User: The target is a VOC family protein from Eubacteriales.

Target sequence: MKAVPYISFGGNCEEAVTFYQSVIGGTLRSVKFSEMPEGEGMAVSDNWKDKIMHSAITFEDGNAIYFGDTWEGYPIQGDNYSAIHLVVDNEQDVYDFVDKLSVGGEVTMPADKTFWGSVYGSLTDKYGISWGIEFELK

Starting minibinder: GEAEIEAKILQEIDEVPPDDAFILGMARILYEIAKYKKNERYLESMQGILELVKEFRANPDMSNEEIFEKAQKIFALIQ

Computed backbone of the complex, before any changes:
Amino acid sequence: MKAVPYISFGGNCEEAVTFYQSVIGGTLRSVKFSEMPEGEGMAVSDNWKDKIMHSAITFEDGNAIYFGDTWEGYPIQGDNYSAIHLVVDNEQDVYDFVDKLSVGGEVTMPADKTFWGSVYGSLTDKYGISWGIEFELK
Amino acid sequence: GEAEIEAKILQEIDEVPPDDAFILGMARILYEIAKYKKNERYLESMQGILELVKEFRANPDMSNEEIFEKAQKIFALIQ
Repeated sequence: MKAVPYISFGGNCEEAVTFYQSVIGGTLRSVKFSEMPEGEGMAVSDNWKDKIMHSAITFEDGNAIYFGDTWEGYPIQGDNYSAIHLVVDNEQDVYDFVDKLSVGGEVTMPADKTFWGSVYGSLTDKYGISWGIEFELK
Repeated sequence: GEAEIEAKILQEIDEVPPDDAFILGMARILYEIAKYKKNERYLESMQGILELVKEFRANPDMSNEEIFEKAQKIFALIQ
């Protein structure tokens, strides 16, 4: 069993995931609403067709993060976009990711050594997404 | 109950490979709209979503057109 985080956006998903990939890496794949076949009863307006129906950043270890824009005219659903927790493989990535992801947002906990044996930092980015970045010390 | 079928849908979605973006997006959209509306046909719509994802997993060669055709029927229940 594998749990994959899912993050919803209200129309700016493409900008956000492009930015995330530039910072955290991984392989980005996206499907836009324009890729829906034409059909009656389920359609979006022309200005929504370029929005992201589904996007994934996948990593070589098999982990993934999923993203997407909501259906046109619908709000972002509750608390299922509240935070992503990344456990990174090297200490410097904690500092670098917190610094880079927080541009235009807010650092909520500066990256530093913690009492529980990690280097950890947290932030809310410019898209309103919260991140926790952790490196477990030996 | 509602919690049981919701959990089953999410479990089935988690078993779909990340590369199958169209079914993943379609299932997510239907799931989110259904939960937002929670109309009198909610359980029926959720059962439809579950069956769509299971059907895809049983036949991963299902075309985007076939997925969409089935999704439209589910969407009609949600509105």

Expert: All structures and outcomes here are computed rather than measured, so every statement about binding is a prediction from a modeled interface.

User: What does changing the binder's phenylalanine 75 to tyrosine do?

Expert: It is predicted to be helpful. In helix 4, Phe75 rests against the target's Gly41, Met42 and Trp71. Tyrosine keeps that packing and adds a hydrogen bond to Trp71, while the binder's Tyr36 gains contact with target Gln77. Adding a hydroxyl without giving up the ring probably explains the gain. This design becomes the reference, the best so far, on which the next step builds.

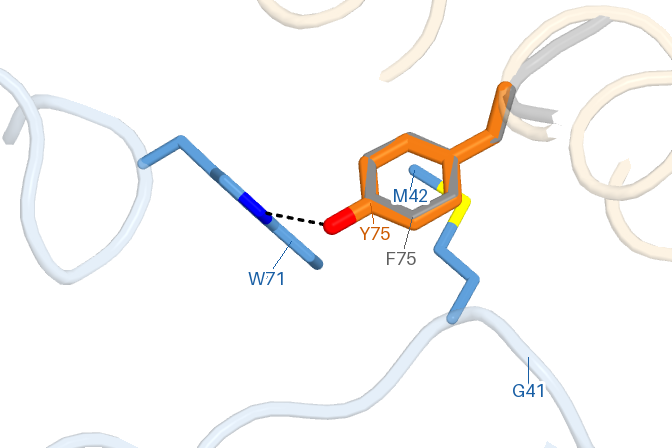
Phenylalanine 75 to tyrosine, with the old side chain gray, the new one orange, and target Gly41, Met42 and Trp71 blue. Throughout, dashed lines are the polar contacts of just the one model drawn; some don't hold up in repeat predictions, and the text doesn't count them.

User: How about aspartate 19 to tryptophan together with lysine 35 to serine?

Expert: The pair is predicted to destabilize the complex. The binder's loop residue Asp19 forms a salt bridge with target Arg29, whereas neutral tryptophan makes only a backbone hydrogen bond to it. Position 35, in helix 2, has no stable target contact either way. The lost charge pairing is a plausible cause, but this step cannot separate the substitutions.

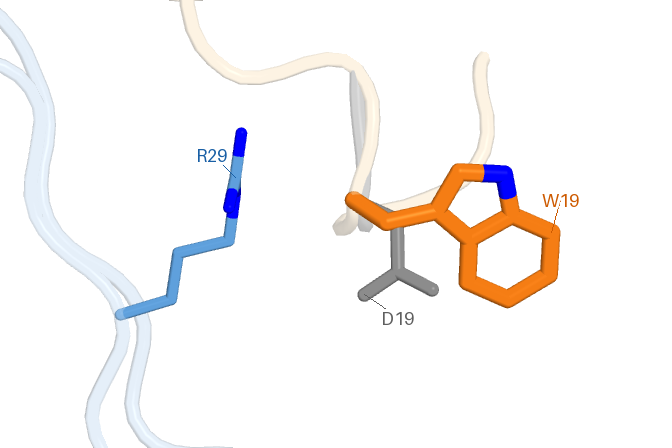
Aspartate 19 to tryptophan, shown with target Arg29.

User: And alanine 71 to arginine?

Expert: This is predicted to be very harmful. The binder's Ala71, in helix 4, only grazes target Met42, and with arginine the binder has no reliable placement. A long, charged side chain may not fit beside that methionine.

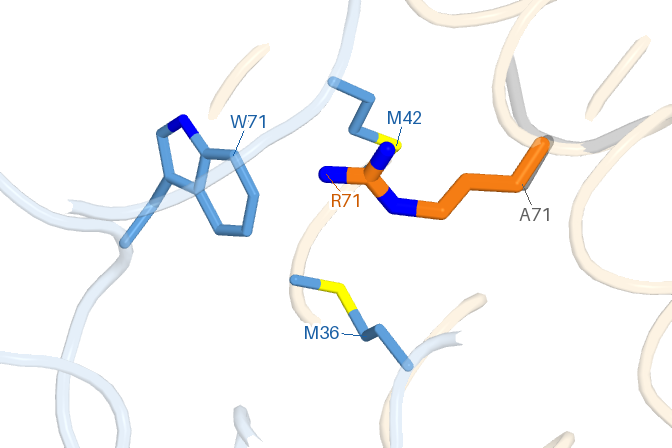
Alanine 71 to arginine, overlaid on the reference pose, with target Met36, Met42 and Trp71.

User: What happens with aspartate 14 to tyrosine?

Expert: The complex is predicted to be destabilized. Asp14, in the binder's helix 1, just brushes target Lys2. Tyrosine packs against target Val4 and hydrogen bonds to its backbone. These added contacts look favorable and do not explain the result.

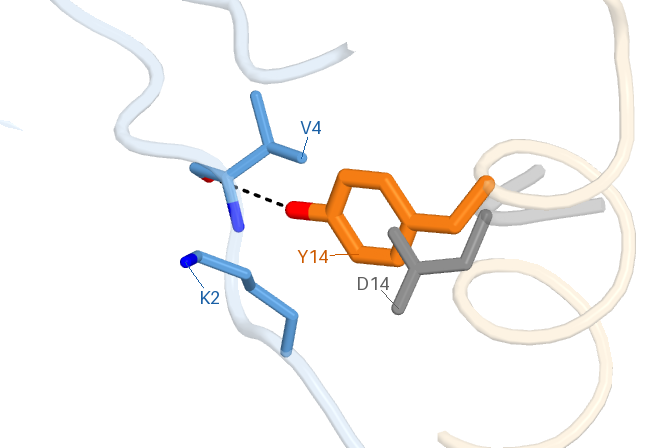
Aspartate 14 to tyrosine, shown with target Lys2 and Val4.

User: What about aspartate 20 to proline?

Expert: It is predicted to destabilize the complex greatly. Neither residue holds a contact with the target from this loop position, but the binder's nearby Pro18 loses its packing against target Thr58 and Tyr66. Proline restricts the backbone, so it may reshape the loop and pull Pro18 away.

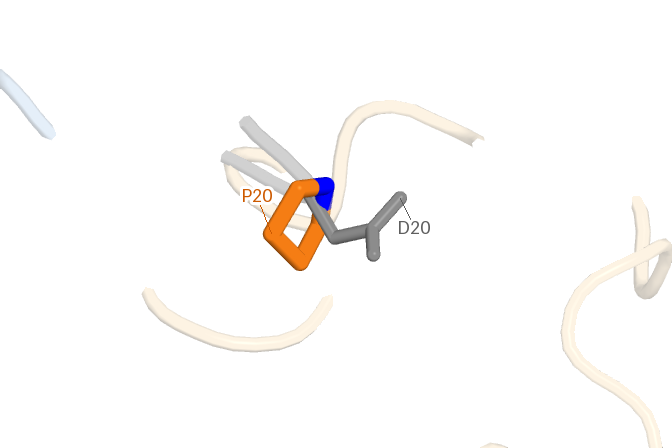
Aspartate 20 to proline, with no target residue near enough to draw.

User: How does phenylalanine 22 to valine fare?

Expert: The substitution is predicted to be harmful. From helix 2, Phe22 lies against the target's Met36, Pro37 and Met53, while valine only skims Val31 and Met53. Nearby, the binder's Met26 loses target Met36, Glu65 loses Pro37, and Phe68 trades Met42 for Glu35 and Met53. Valine seems too small to support this hydrophobic cluster.

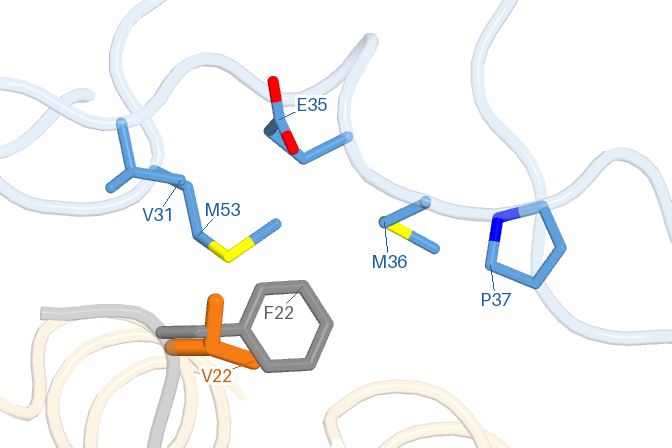
Phenylalanine 22 to valine, shown with target Val31, Met36, Pro37 and Met53.

User: What does alanine 71 to glutamate do?

Expert: A large destabilization is predicted. Alanine's light touch on target Met42 gives way to a complex that cannot be modeled with confidence. Both charges fare badly at this binder position, which suggests that bulk, or burying any charge, is the problem.

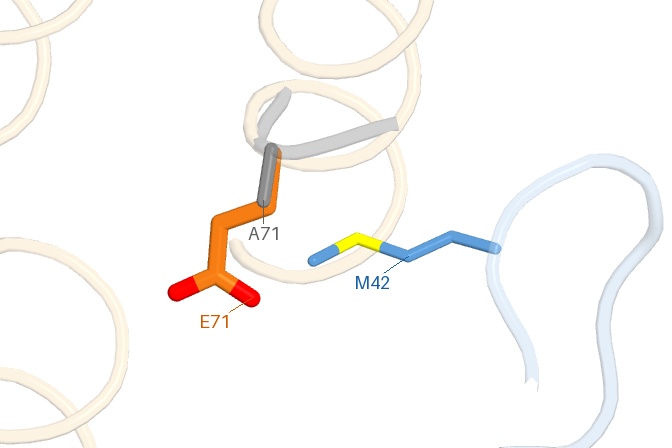
Alanine 71 to glutamate, overlaid on the reference pose, with target Met42.

User: And phenylalanine 68 to glutamate?

Expert: That is predicted to be severely harmful. Phe68, in helix 4, covers the target's Met36, Pro37, Gly39 and Met42, and the glutamate variant finds no dependable pose. This largely nonpolar loop probably suits a broad ring far better than a carboxylate, which is costly to remove from water.

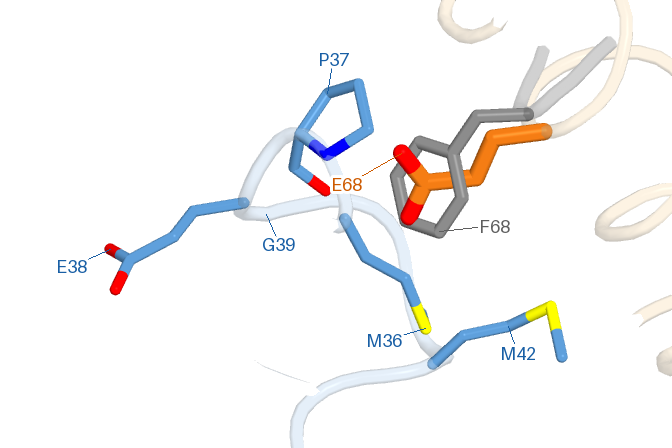
Phenylalanine 68 to glutamate, shown with target Met36, Pro37, Gly39 and Met42.

User: What about leucine 24 to asparagine?

Expert: It is predicted to destabilize the complex sharply. Leu24, in helix 2, packs against the rings of target His54 and Tyr66. With asparagine, the binder's position becomes uncertain. The two side chains are similar in size, so the loss of nonpolar surface is the likelier cause.

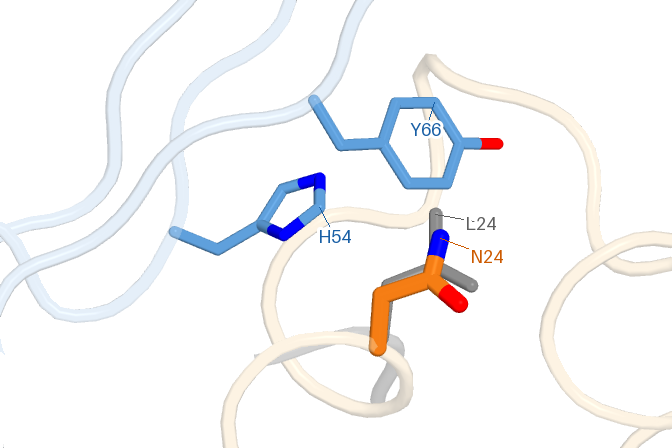
Leucine 24 to asparagine, shown with target His54 and Tyr66.

User: How about phenylalanine 22 to asparagine?

Expert: This one is predicted to be highly harmful. The ring that meets target Met36, Pro37 and Met53 is gone, and no trustworthy pose remains. Valine at least keeps the binder docked, so the site appears to need both bulk and hydrophobicity, and asparagine supplies neither.

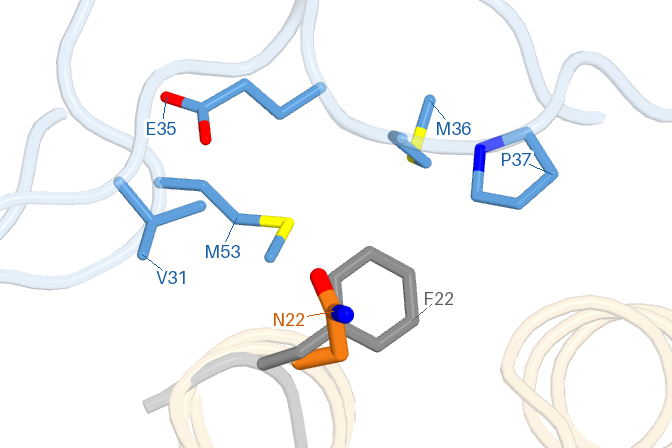
Phenylalanine 22 to asparagine, shown with target Met36, Pro37 and Met53.

User: What comes of isoleucine 33 to arginine?

Expert: The complex is predicted to be strongly destabilized. Ile33, in helix 2, sits against target Trp71 and Tyr74, and the arginine variant cannot be placed reliably. Arginine can stack on aromatic rings, but this spot seems to prefer a compact, nonpolar side chain.

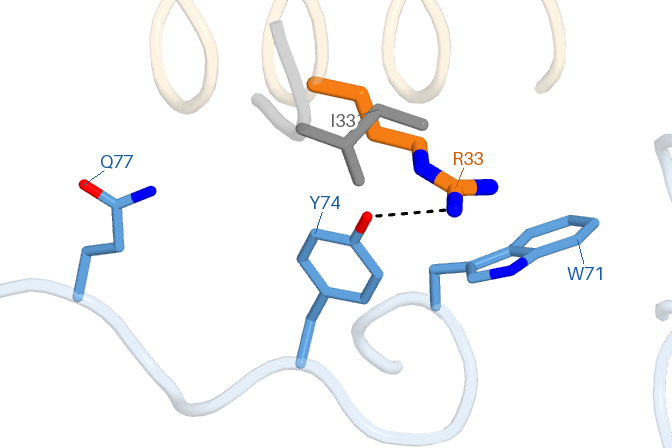
Isoleucine 33 to arginine, shown with target Trp71, Tyr74 and Gln77.

User: And alanine 21 to proline?

Expert: Proline is predicted to be very harmful here. Ala21, early in helix 2, contacts target Val31, and the variant has no well-defined docking. Proline's ring may distort the start of the helix or crowd the target strand beside it.

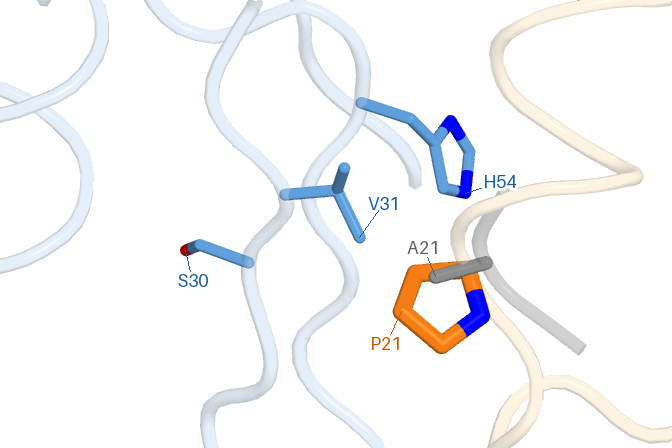
Alanine 21 to proline, shown with target Ser30, Val31 and His54.

User: What about leucine 24 to lysine with isoleucine 33 to valine?

Expert: Together they are predicted to destabilize the complex severely. In the reference, Leu24 meets target His54 and Tyr66, and Ile33 meets Trp71 and Tyr74; the variant has no credible pose. Lysine brings charge to a site where polar asparagine also fares badly, and valine shortens a packing side chain. Either or both could be responsible.

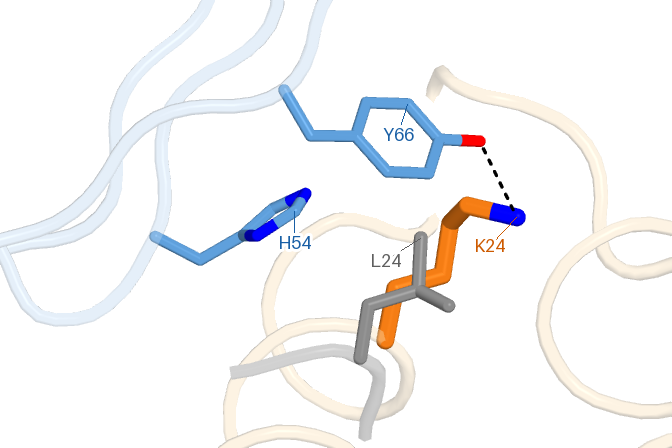
Leucine 24 to lysine, shown with target His54 and Tyr66.

User: How does alanine 21 to leucine with isoleucine 29 to glutamine fare?

Expert: This combination is predicted to stabilize the complex. Both positions lie in helix 2. Where Ala21 reaches only target Val31, leucine also covers Arg29 and Ser30. The binder's Gln29 keeps isoleucine's packing on target Phe33 and Trp71, adds Met53, and hydrogen bonds to the backbones of Met53, Asp69 and Trp71. Its amide can both donate and accept hydrogen bonds, which probably lets it suit an otherwise hydrophobic site.

Elsewhere, the binder's Asp14 settles against target Ala3 and Val4 and bonds to the Val4 backbone, while Tyr75 loses its hydrogen bond to Trp71. Neither substitution can be credited alone. Both join Tyr75 in the new reference.

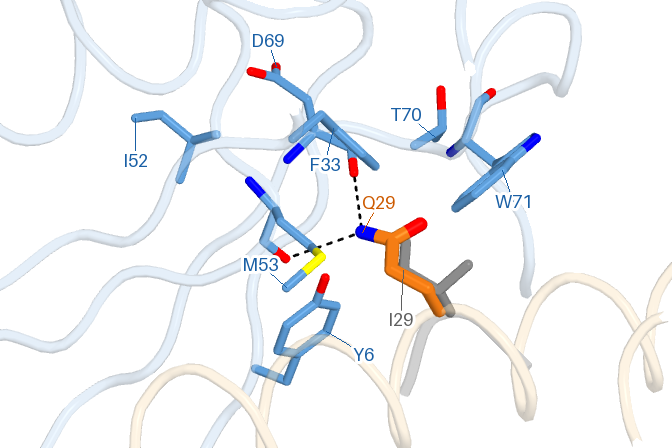
Isoleucine 29 to glutamine, shown with target Phe33, Met53, Asp69 and Trp71.

User: What does glutamate 15 to asparagine do?

Expert: It is predicted to be harmless, with no real gain, so the reference stays. Glu15, in helix 1, hydrogen bonds to the backbone of target Lys2, which asparagine only brushes. That bond near the target's chain end apparently contributes little.

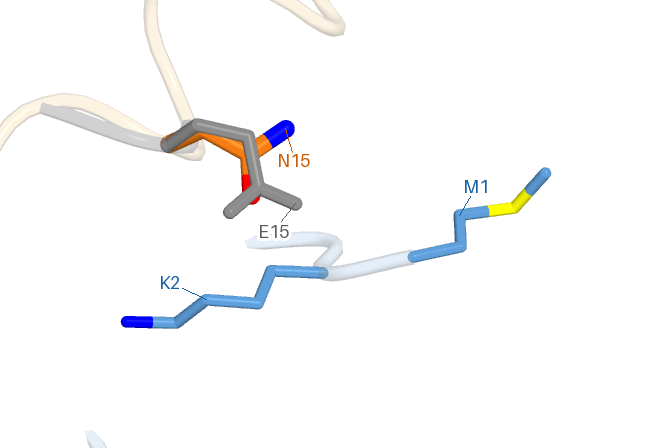
Glutamate 15 to asparagine, shown with target Met1 and Lys2.

User: And glycine 25 to isoleucine with arginine 28 to aspartate?

Expert: The two are predicted to be extremely harmful together. In helix 2, Gly25 lightly touches target Met53 and His54, and Arg28 lies against Tyr6. The variant has no reliable pose. Isoleucine may crowd a close approach, and aspartate shortens the side chain and reverses its charge, but their effects cannot be told apart.

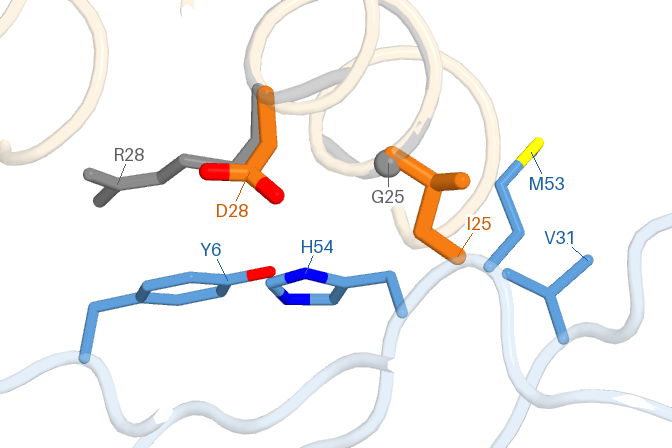
Glycine 25 to isoleucine and arginine 28 to aspartate, overlaid on the reference pose, with target Tyr6, Met53 and His54.

User: What about glutamine 29 to asparagine?

Expert: This is predicted to destabilize the complex. Asparagine still packs on target Phe33 and Trp71 and bonds to the Met53 and Trp71 backbones, but loses the Asp69 bond and the packing on Met53. The binder's Lys37 and Tyr75 also lose target Tyr74 and Trp71, respectively, although Asp14 gains Lys2. The amide is the same, so glutamine's extra reach seems to matter.

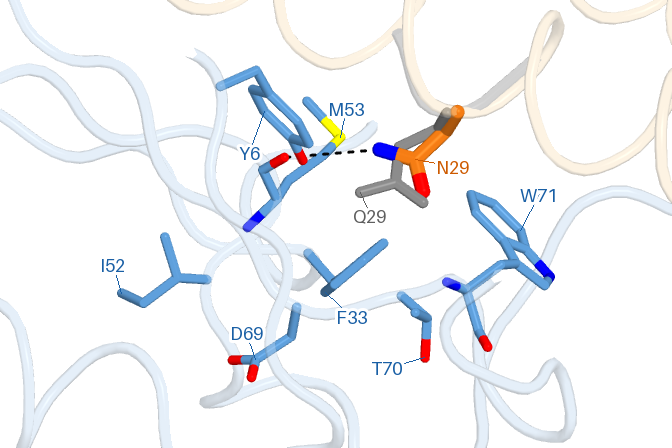
Glutamine 29 to asparagine, shown with target Phe33, Met53, Asp69 and Trp71.

User: How about lysine 35 to arginine?

Expert: The effect is predicted to be neutral. Neither side chain makes a lasting target contact from this helix 2 position, and the positive charge is preserved. The reference keeps lysine.

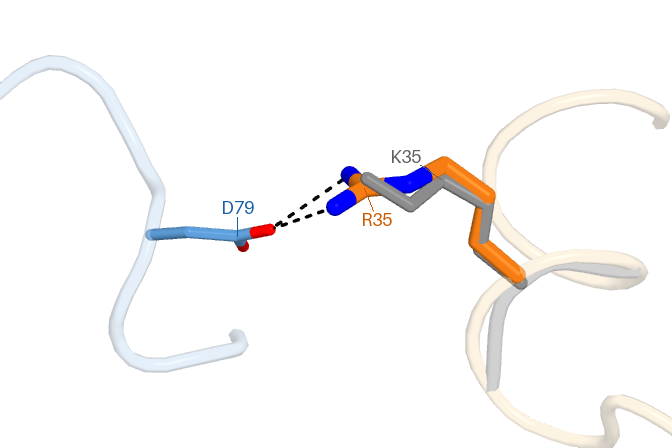
Lysine 35 to arginine, shown with target Asp79.

User: Which design is best overall?

Expert: It is the one combining phenylalanine 75 to tyrosine, alanine 21 to leucine and isoleucine 29 to glutamine. It is predicted to bind far better than the starting design, with a confidently modeled interface.

Final sequence: GEAEIEAKILQEIDEVPPDDLFILGMARQLYEIAKYKKNERYLESMQGILELVKEFRANPDMSNEEIFEKAQKIYALIQ

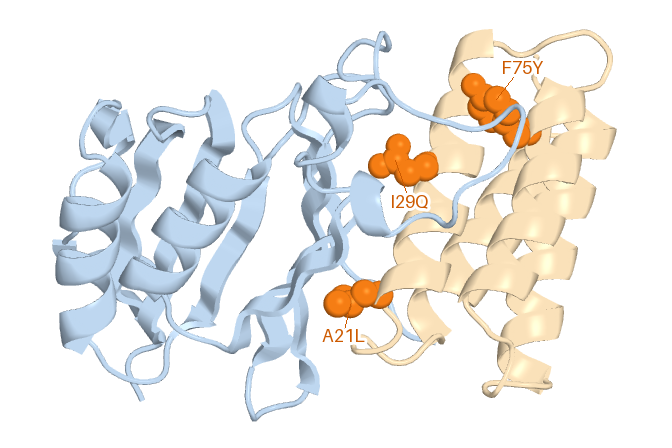
The final complex, with the target pale blue, the binder pale orange, and side chains that differ from the start as orange spheres.

User: What does this target want from a binder?

Expert: The predictions favor hydrophobic packing from binder helices 2 and 4. Large aromatic residues at 22 and 68 suit the target's patch around Met36 and Pro37, and tyrosine at 75 suits Gly41, Met42 and Trp71. Leucine at 24 and isoleucine at 33 supply nonpolar surfaces for the target's rings. Glutamine at 29 reaches backbone groups more fully than asparagine, and is favored in combination with leucine at 21, which lies along the target strand from Arg29 to Val31.

The predictions also favor keeping the binder's Ala71 small and retaining Asp14 and, less certainly, Asp19, Gly25 and Arg28. Positions 15 and 35 tolerate the substitutions tried. They disfavor proline at 20 or 21, a smaller side chain at 22, long charged residues at 71, and polar or charged replacements at 22, 24, 33 and 68.